# Shaping a minibinder for transcription factor E

How can a small protein cover a greasy surface while accommodating the charges around it? That is the problem posed by transcription factor E from Haloarcula marismortui, whose helices present leucines and methionines among arginines and glutamates.

Target sequence, possibly a single domain: MAFEELLEDPVIQKYLHELVGPKGMPVAAAPPDGEVTDEELAEELGLELNDVRRALFILYENDLATYRRLRDEDSGWLTYLWTFQYEKIPEQLQEEMHRLLDGLEERREYERENEFYLCEHCGIRFEFGEAMEFGFECPECGNQVETMENTRLVTAMENRLEELRDELNADVDVEA

Starting binder, 71 residues: SRYLKILALFILVIMLIASNTGKGYPVDDEARDLEIAIKYVKSYKDPTGDDSEETKELIRRLEEELEEARQ

Predicted structure:
Amino acid sequence: MAFEELLEDPVIQKYLHELVGPKGMPVAAAPPDGEVTDEELAEELGLELNDVRRALFILYENDLATYRRLRDEDSGWLTYLWTFQYEKIPEQLQEEMHRLLDGLEERREYERENEFYLCEHCGIRFEFGEAMEFGFECPECGNQVETMENTRLVTAMENRLEELRDELNADVDVEA
Amino acid sequence: SRYLKILALFILVIMLIASNTGKGYPVDDEARDLEIAIKYVKSYKDPTGDDSEETKELIRRLEEELEEARQ
């Protein structure tokens, strides 16, 4: 299966392009089904060996490729056999998206835990502590700052973050 | 693509925050979030070759919000 189907997804194509760069993309876009040496891959793709090695190293650092060493018992030479692990791409994307979701959850808590004041003239929002330090006068224009309700913002964030969580968890449910 | 749906939902949350919090929030954090969202939206193409008019308008609005965040 399955690497061809993953590689048809434009999000996954762009994810790989961002990782390996334009010179590495020919390597990333052509994963062989089995083990390959860097020299074999460079020859097959018509690419410089150093460009292939650099792309493989980037993929390895991101857990999308691995290698094993094969020792020739007669000569003692080591051959590095590379295997692409693209079945891990959904996991890697999901981990990154979960980190972003966690950050947005923290932002929602910040919005819920704080009272805010707005200078309607400047459009600047202040936390309660800041507003109190300024005597509830905007430091830019001197106008009185007034309480700014953010209950609608917090509720809307809660609804959107629930949708995000449900979408992100759908892949996990398939495996369970 | 389901990943594109997920990215759109992230963008909607980021825009919700930007629209409702005013200009006093730290510029570097907001601008960075907007830069990331714009980069990801621009990088994806419909297999038919053209972005929808809705996608193009979203990019314009995000770029306007980014410029305001940097000022």

All structures and binding changes here are computed, and none is confirmed by measurement. Each candidate carries mutations in the binder and is compared with the template, the best design so far.

## I17S

Binder I17 rests against target R107 and M157. If we introduce I17S, should we expect improvement?

No, expect no meaningful change, so the template stays. Serine loses M157 but keeps R107 and hydrogen-bonds to it through the backbone, which may compensate.

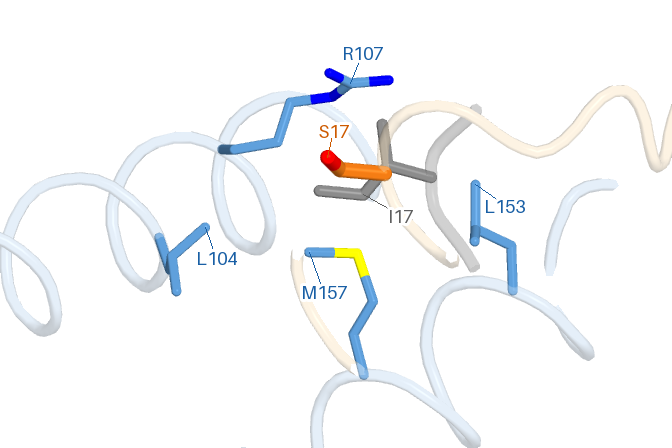
I17S near target R107 and M157, with the old side chain gray, the new one orange and target residues blue. Each close-up shows one of several predicted models, with close polar atoms joined by dashes; the description keeps to bonds found in a majority of the models.

## R2Y, T21E, S43M and Y44F

Binder R2 pairs with target D171, T21 touches target R125, Y44 covers target P10, V11 and K14, and S43 has no steady partner. What consequence do these mutations have?

Essentially none is predicted. Y2 trades the salt bridge for packing on target V172 and V174, E21 pairs with target R107, F44 keeps tyrosine's partners, and M43 stays free. Gains and losses may cancel.

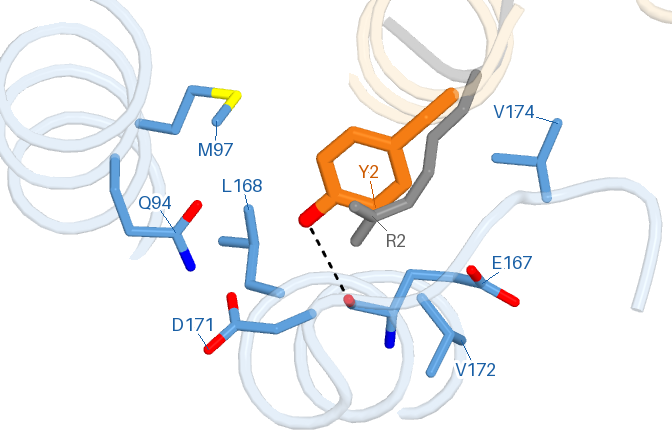
R2Y near target E167, D171, V172 and V174.

## Y3V, L9R, Y25K and S43Y

Binder Y3 nestles among target V11, I12, L93 and M97, and L9 meets target E163 and L164. Y25 and S43 lack steady contacts. What is this candidate's predicted effect?

Decline. No reliable bound arrangement emerges. Shrinking Y3 and charging L9 could both spoil hydrophobic packing, but neither is tested alone.

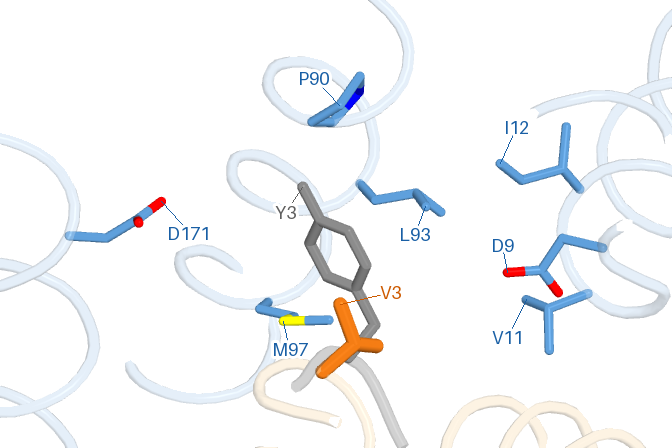
Y3V near target V11, I12, L93 and M97.

## D28F and P47I

Neither D28, in a binder loop, nor P47, in its second helix, steadily touches the target. Would I regret ordering these mutations?

No, predicted binding improves greatly, and this becomes the template. The binder shifts, setting F28 against target R152, L153 and A156, while I47 grazes target P10. The new aromatic packing is a plausible cause, though the two mutations cannot be separated.

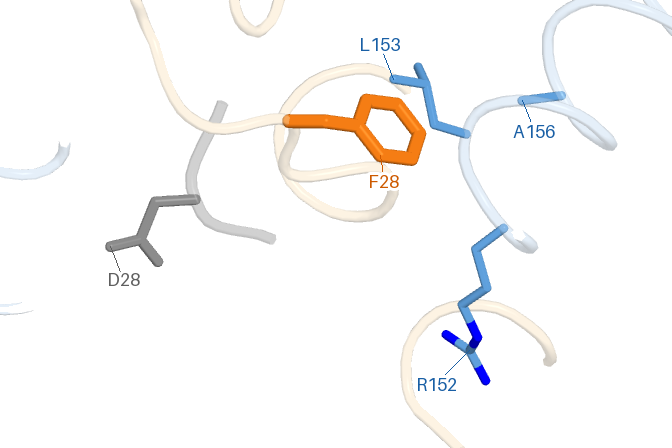
D28F near target R152, L153 and A156, with the old binder overlaid on the new pose.

## I6Y, L12W, V13I and R61N

Binder V13 sits among target L100, L104, R160 and L164, and L12 also touches R160. I6 brushes target M97 and E167, and R61 brushes target E163. True or false: these mutations strengthen binding?

False; predicted binding is far weaker, with no convincing placement. Enlarging three side chains on the first helix may crowd the interface.

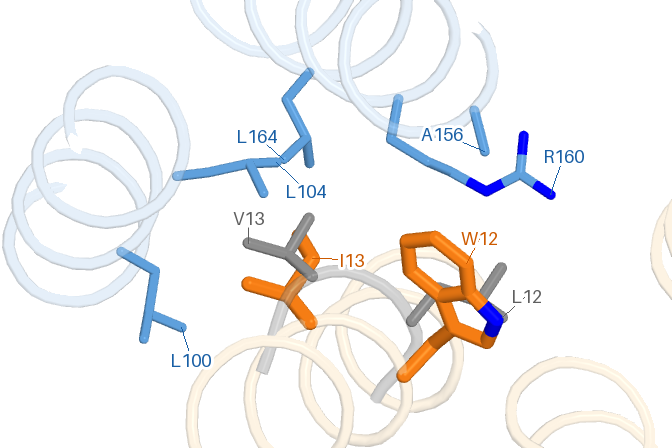
V13I and L12W near target L100, L104, R160 and L164.

## R61K

Binder R61, on the third helix, only just reaches target E163. Should we expect R61K to help?

Yes, a slight improvement is expected, and it is carried forward. Lysine forms a salt bridge with E163, which probably outweighs its closeness to the positive target R160.

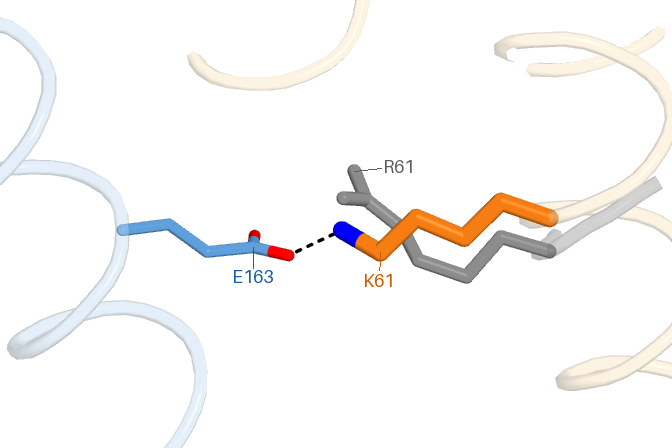
R61K near target E163.

## L7W and F28V

Binder L7 touches target V11 and K14, while F28 spans target R152, L153 and A156. What do these mutations do to binding?

It is predicted to become much weaker. W7 keeps leucine's partners, but V28 reaches only L153. Losing the broad ring is a likely cause, although tryptophan's bulk may contribute.

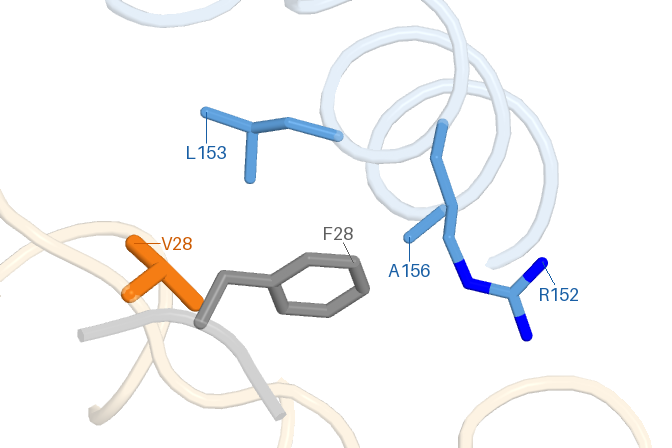
F28V near target R152, L153 and A156.

## R2N and F10L

Binder R2 pairs with target E167 and D171, and F10 lies against target E96, M97 and L100. What verdict describes the predicted change?

None. N2 loses the salt bridges and L10 retains only L100. New contacts from binder I14 and I17 to target L100 may make up the difference.

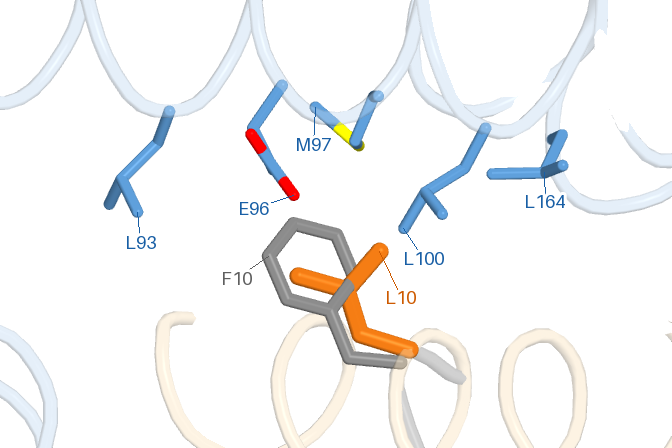
F10L near target E96, M97 and L100.

## L12P and R32V

Binder L12 leans on target R160, while R32 has no steady target partner. Is this a candidate I'd regret ordering?

Probably; predicted binding gets far worse, and no dependable complex forms. Proline can disturb a helix and valine suits helices poorly, so this pair may alter the binder's shape.

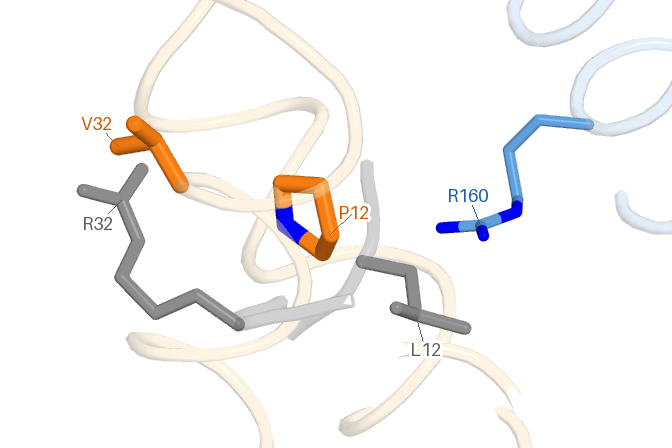
L12P and R32V, with target R160.

## F10M, L16I, N20A and T21A

Binder F10 contacts target E96, M97 and L100, and L16 contacts target A156, M157 and R160. N20 meets target R125, and T21 skims target R107. True or false: this candidate binds more strongly?

False; it is predicted to be slightly weaker. M10 loses E96, I16 exchanges R160 for target L153, A20 makes backbone hydrogen bonds to R107 and R125, and A21 grazes both. Binder I17 and S19 lose their backbone bonds to target R107, perhaps tipping the balance.

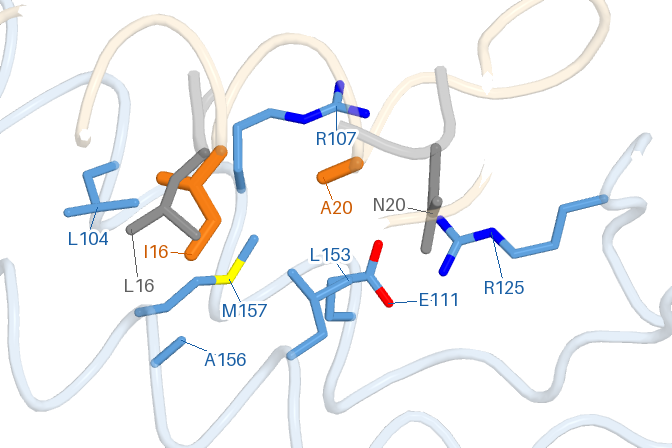
L16I and N20A near target R107, R125, L153 and M157.

## L16I, N20A, T21A and Y25G

Binder L16, N20 and T21 start with those same contacts, and Y25 has no steady one. If we introduce these mutations, should binding improve?

No, expect little change. I16, A20 and A21 make backbone bonds around target R107 and R125, but binder E30 and K61 lose salt bridges. The comparison hints that F10M hurt the previous candidate, though Y25G also differs.

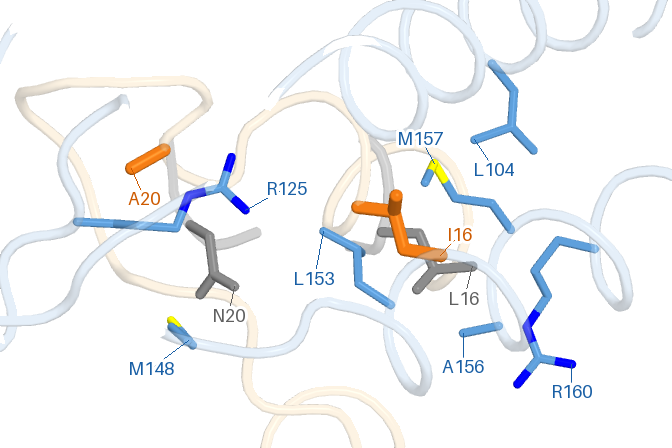
L16I and N20A near target L104, R125, A156 and M157.

## Y44Q and I47E

Binder Y44 rests on target P10 and V11, and I47 lightly touches P10. What consequence do these mutations have?

Predicted binding is about the same. Q44 hydrogen-bonds to the P10 backbone and E47 pairs with target K14, so polar contacts seem able to replace packing at this edge.

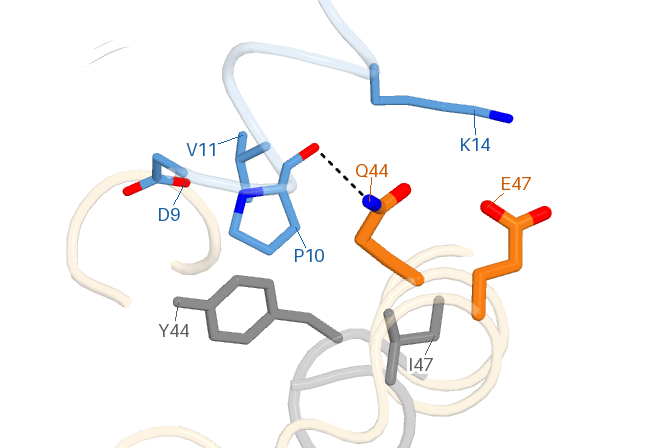
Y44Q and I47E near target P10, V11 and K14.

## R32V

Binder R32, in the second helix, makes no lasting target contact. What is predicted for R32V alone?

Decline, though a slight one. Valine makes no steady contact either, so direct contacts do not explain it. The earlier, much larger loss apparently needed L12P as well.

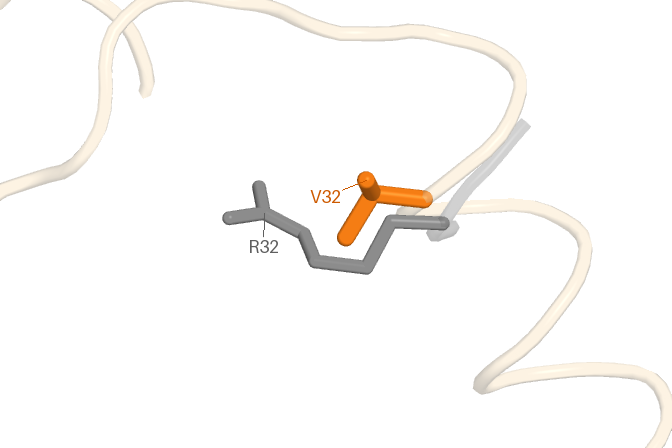
R32V, with no target residue close enough to draw.

## V13M and I17Y

Binder V13 fits among target L100, L104, R160 and L164, and I17 meets target G103, L104 and R107. Would I regret ordering this pair?

Probably; modelled binding is far worse. Both larger residues keep the same partners, but binder Y3, L7 and F10 lose contacts. Extra bulk may keep the first helix from seating closely.

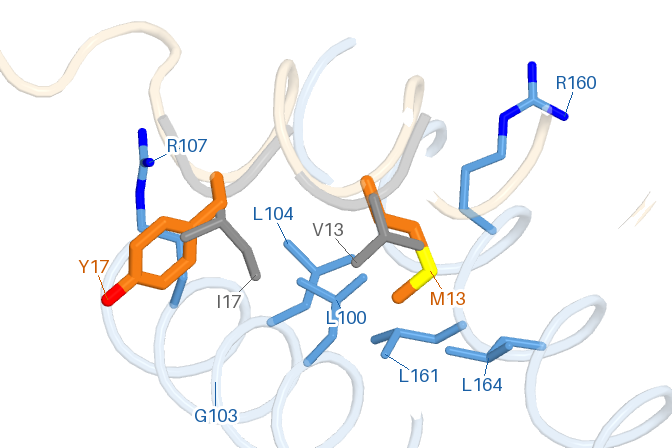
V13M and I17Y near target L100, L104, R107 and R160.

## K39R

Binder K39, in the second helix, has no steady target partner. True or false: K39R strengthens binding?

False; computed binding is essentially unchanged, and the template stays. Arginine keeps the charge and likewise finds no partner, which probably explains the result.

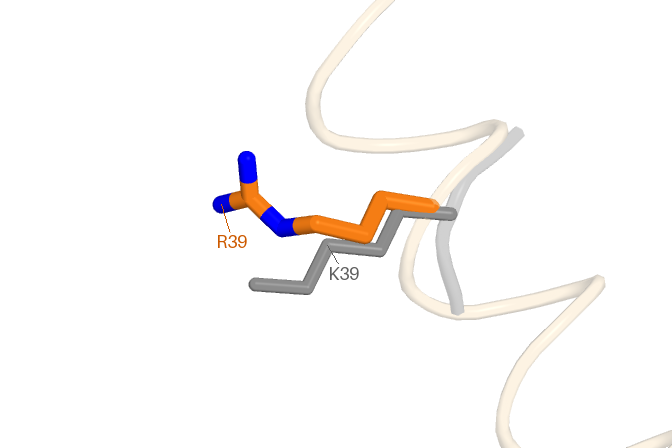
K39R, with no target residue close enough to draw.

## L12P, Y25T, K39R and S43W

Binder L12 touches target R160, while Y25, K39 and S43 have no steady target contacts. Should we expect these mutations to improve the binder?

Yes, improvement is expected, and this becomes the template. The binder shifts, with P12 still against R160. T25 hydrogen-bonds to target R125, R39 pairs with target E96, and W43 covers target V11, K14 and Y15.

Closer engagement of the second helix probably helps, but no single mutation can take the credit. K39R is neutral alone and L12P fares badly with R32V, so their effects appear to depend on context.

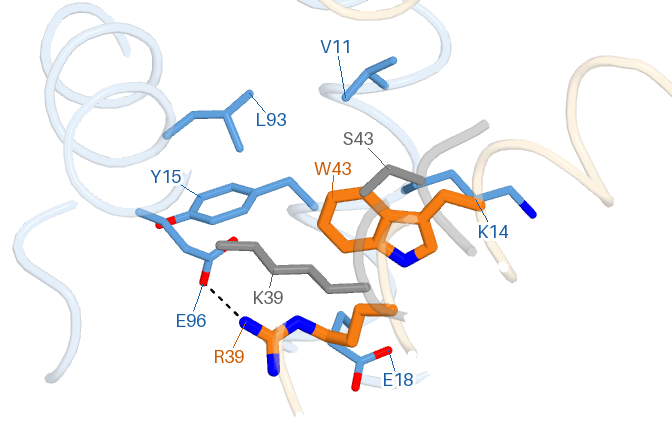
S43W and K39R near target V11, K14, Y15 and E96, with the old binder overlaid on the new pose.

## L12P, Y25T, D28F, K39R, S43W, P47I and R61K together

The best design carries these mutations and is predicted to bind far better than the start, with a confidently modelled interface.

Final sequence: SRYLKILALFIPVIMLIASNTGKGTPVFDEARDLEIAIRYVKWYKDITGDDSEETKELIRKLEEELEEARQ

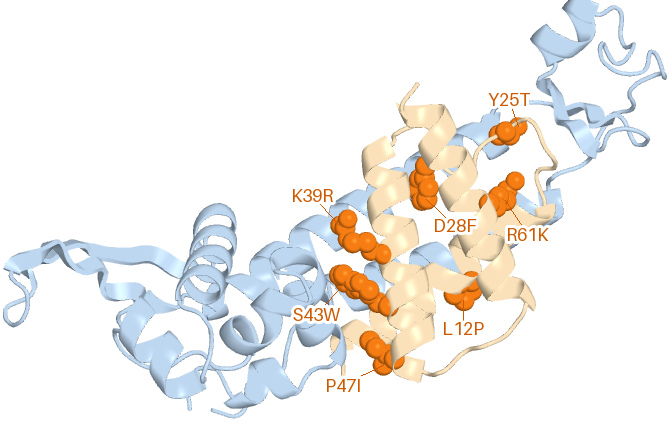
The final complex, with the target pale blue, the binder pale orange and side chains that differ from the start as orange spheres.

What does this target want from a binder?

The predictions favor a hydrophobic face on the first helix. Binder Y3, I6, L9, F10, V13 and L16 follow the target surface from V11 and M97 through L164 and L104 to M157. Position 13 seems best kept compact, while leucine at 10 and serine at 17 are tolerated in the candidates tried.

They also favor an aromatic at binder position 28, which finally lies on target L100, G103 and L104, and large nonpolar residues at 43 and 47 over target V11 and K14. Polar partners line the border: binder R2 and K5 for target E167, binder R39 and Y40 for target E96, and binder T21 and T25 for target R107 and R125.

The predictions argue against combined bulky mutations around binder position 13, shrinking Y3 while charging L9, pairing W7 with a smaller residue at 28, and valine at 32. Most of these lessons come from grouped mutations, and may change when the binder shifts.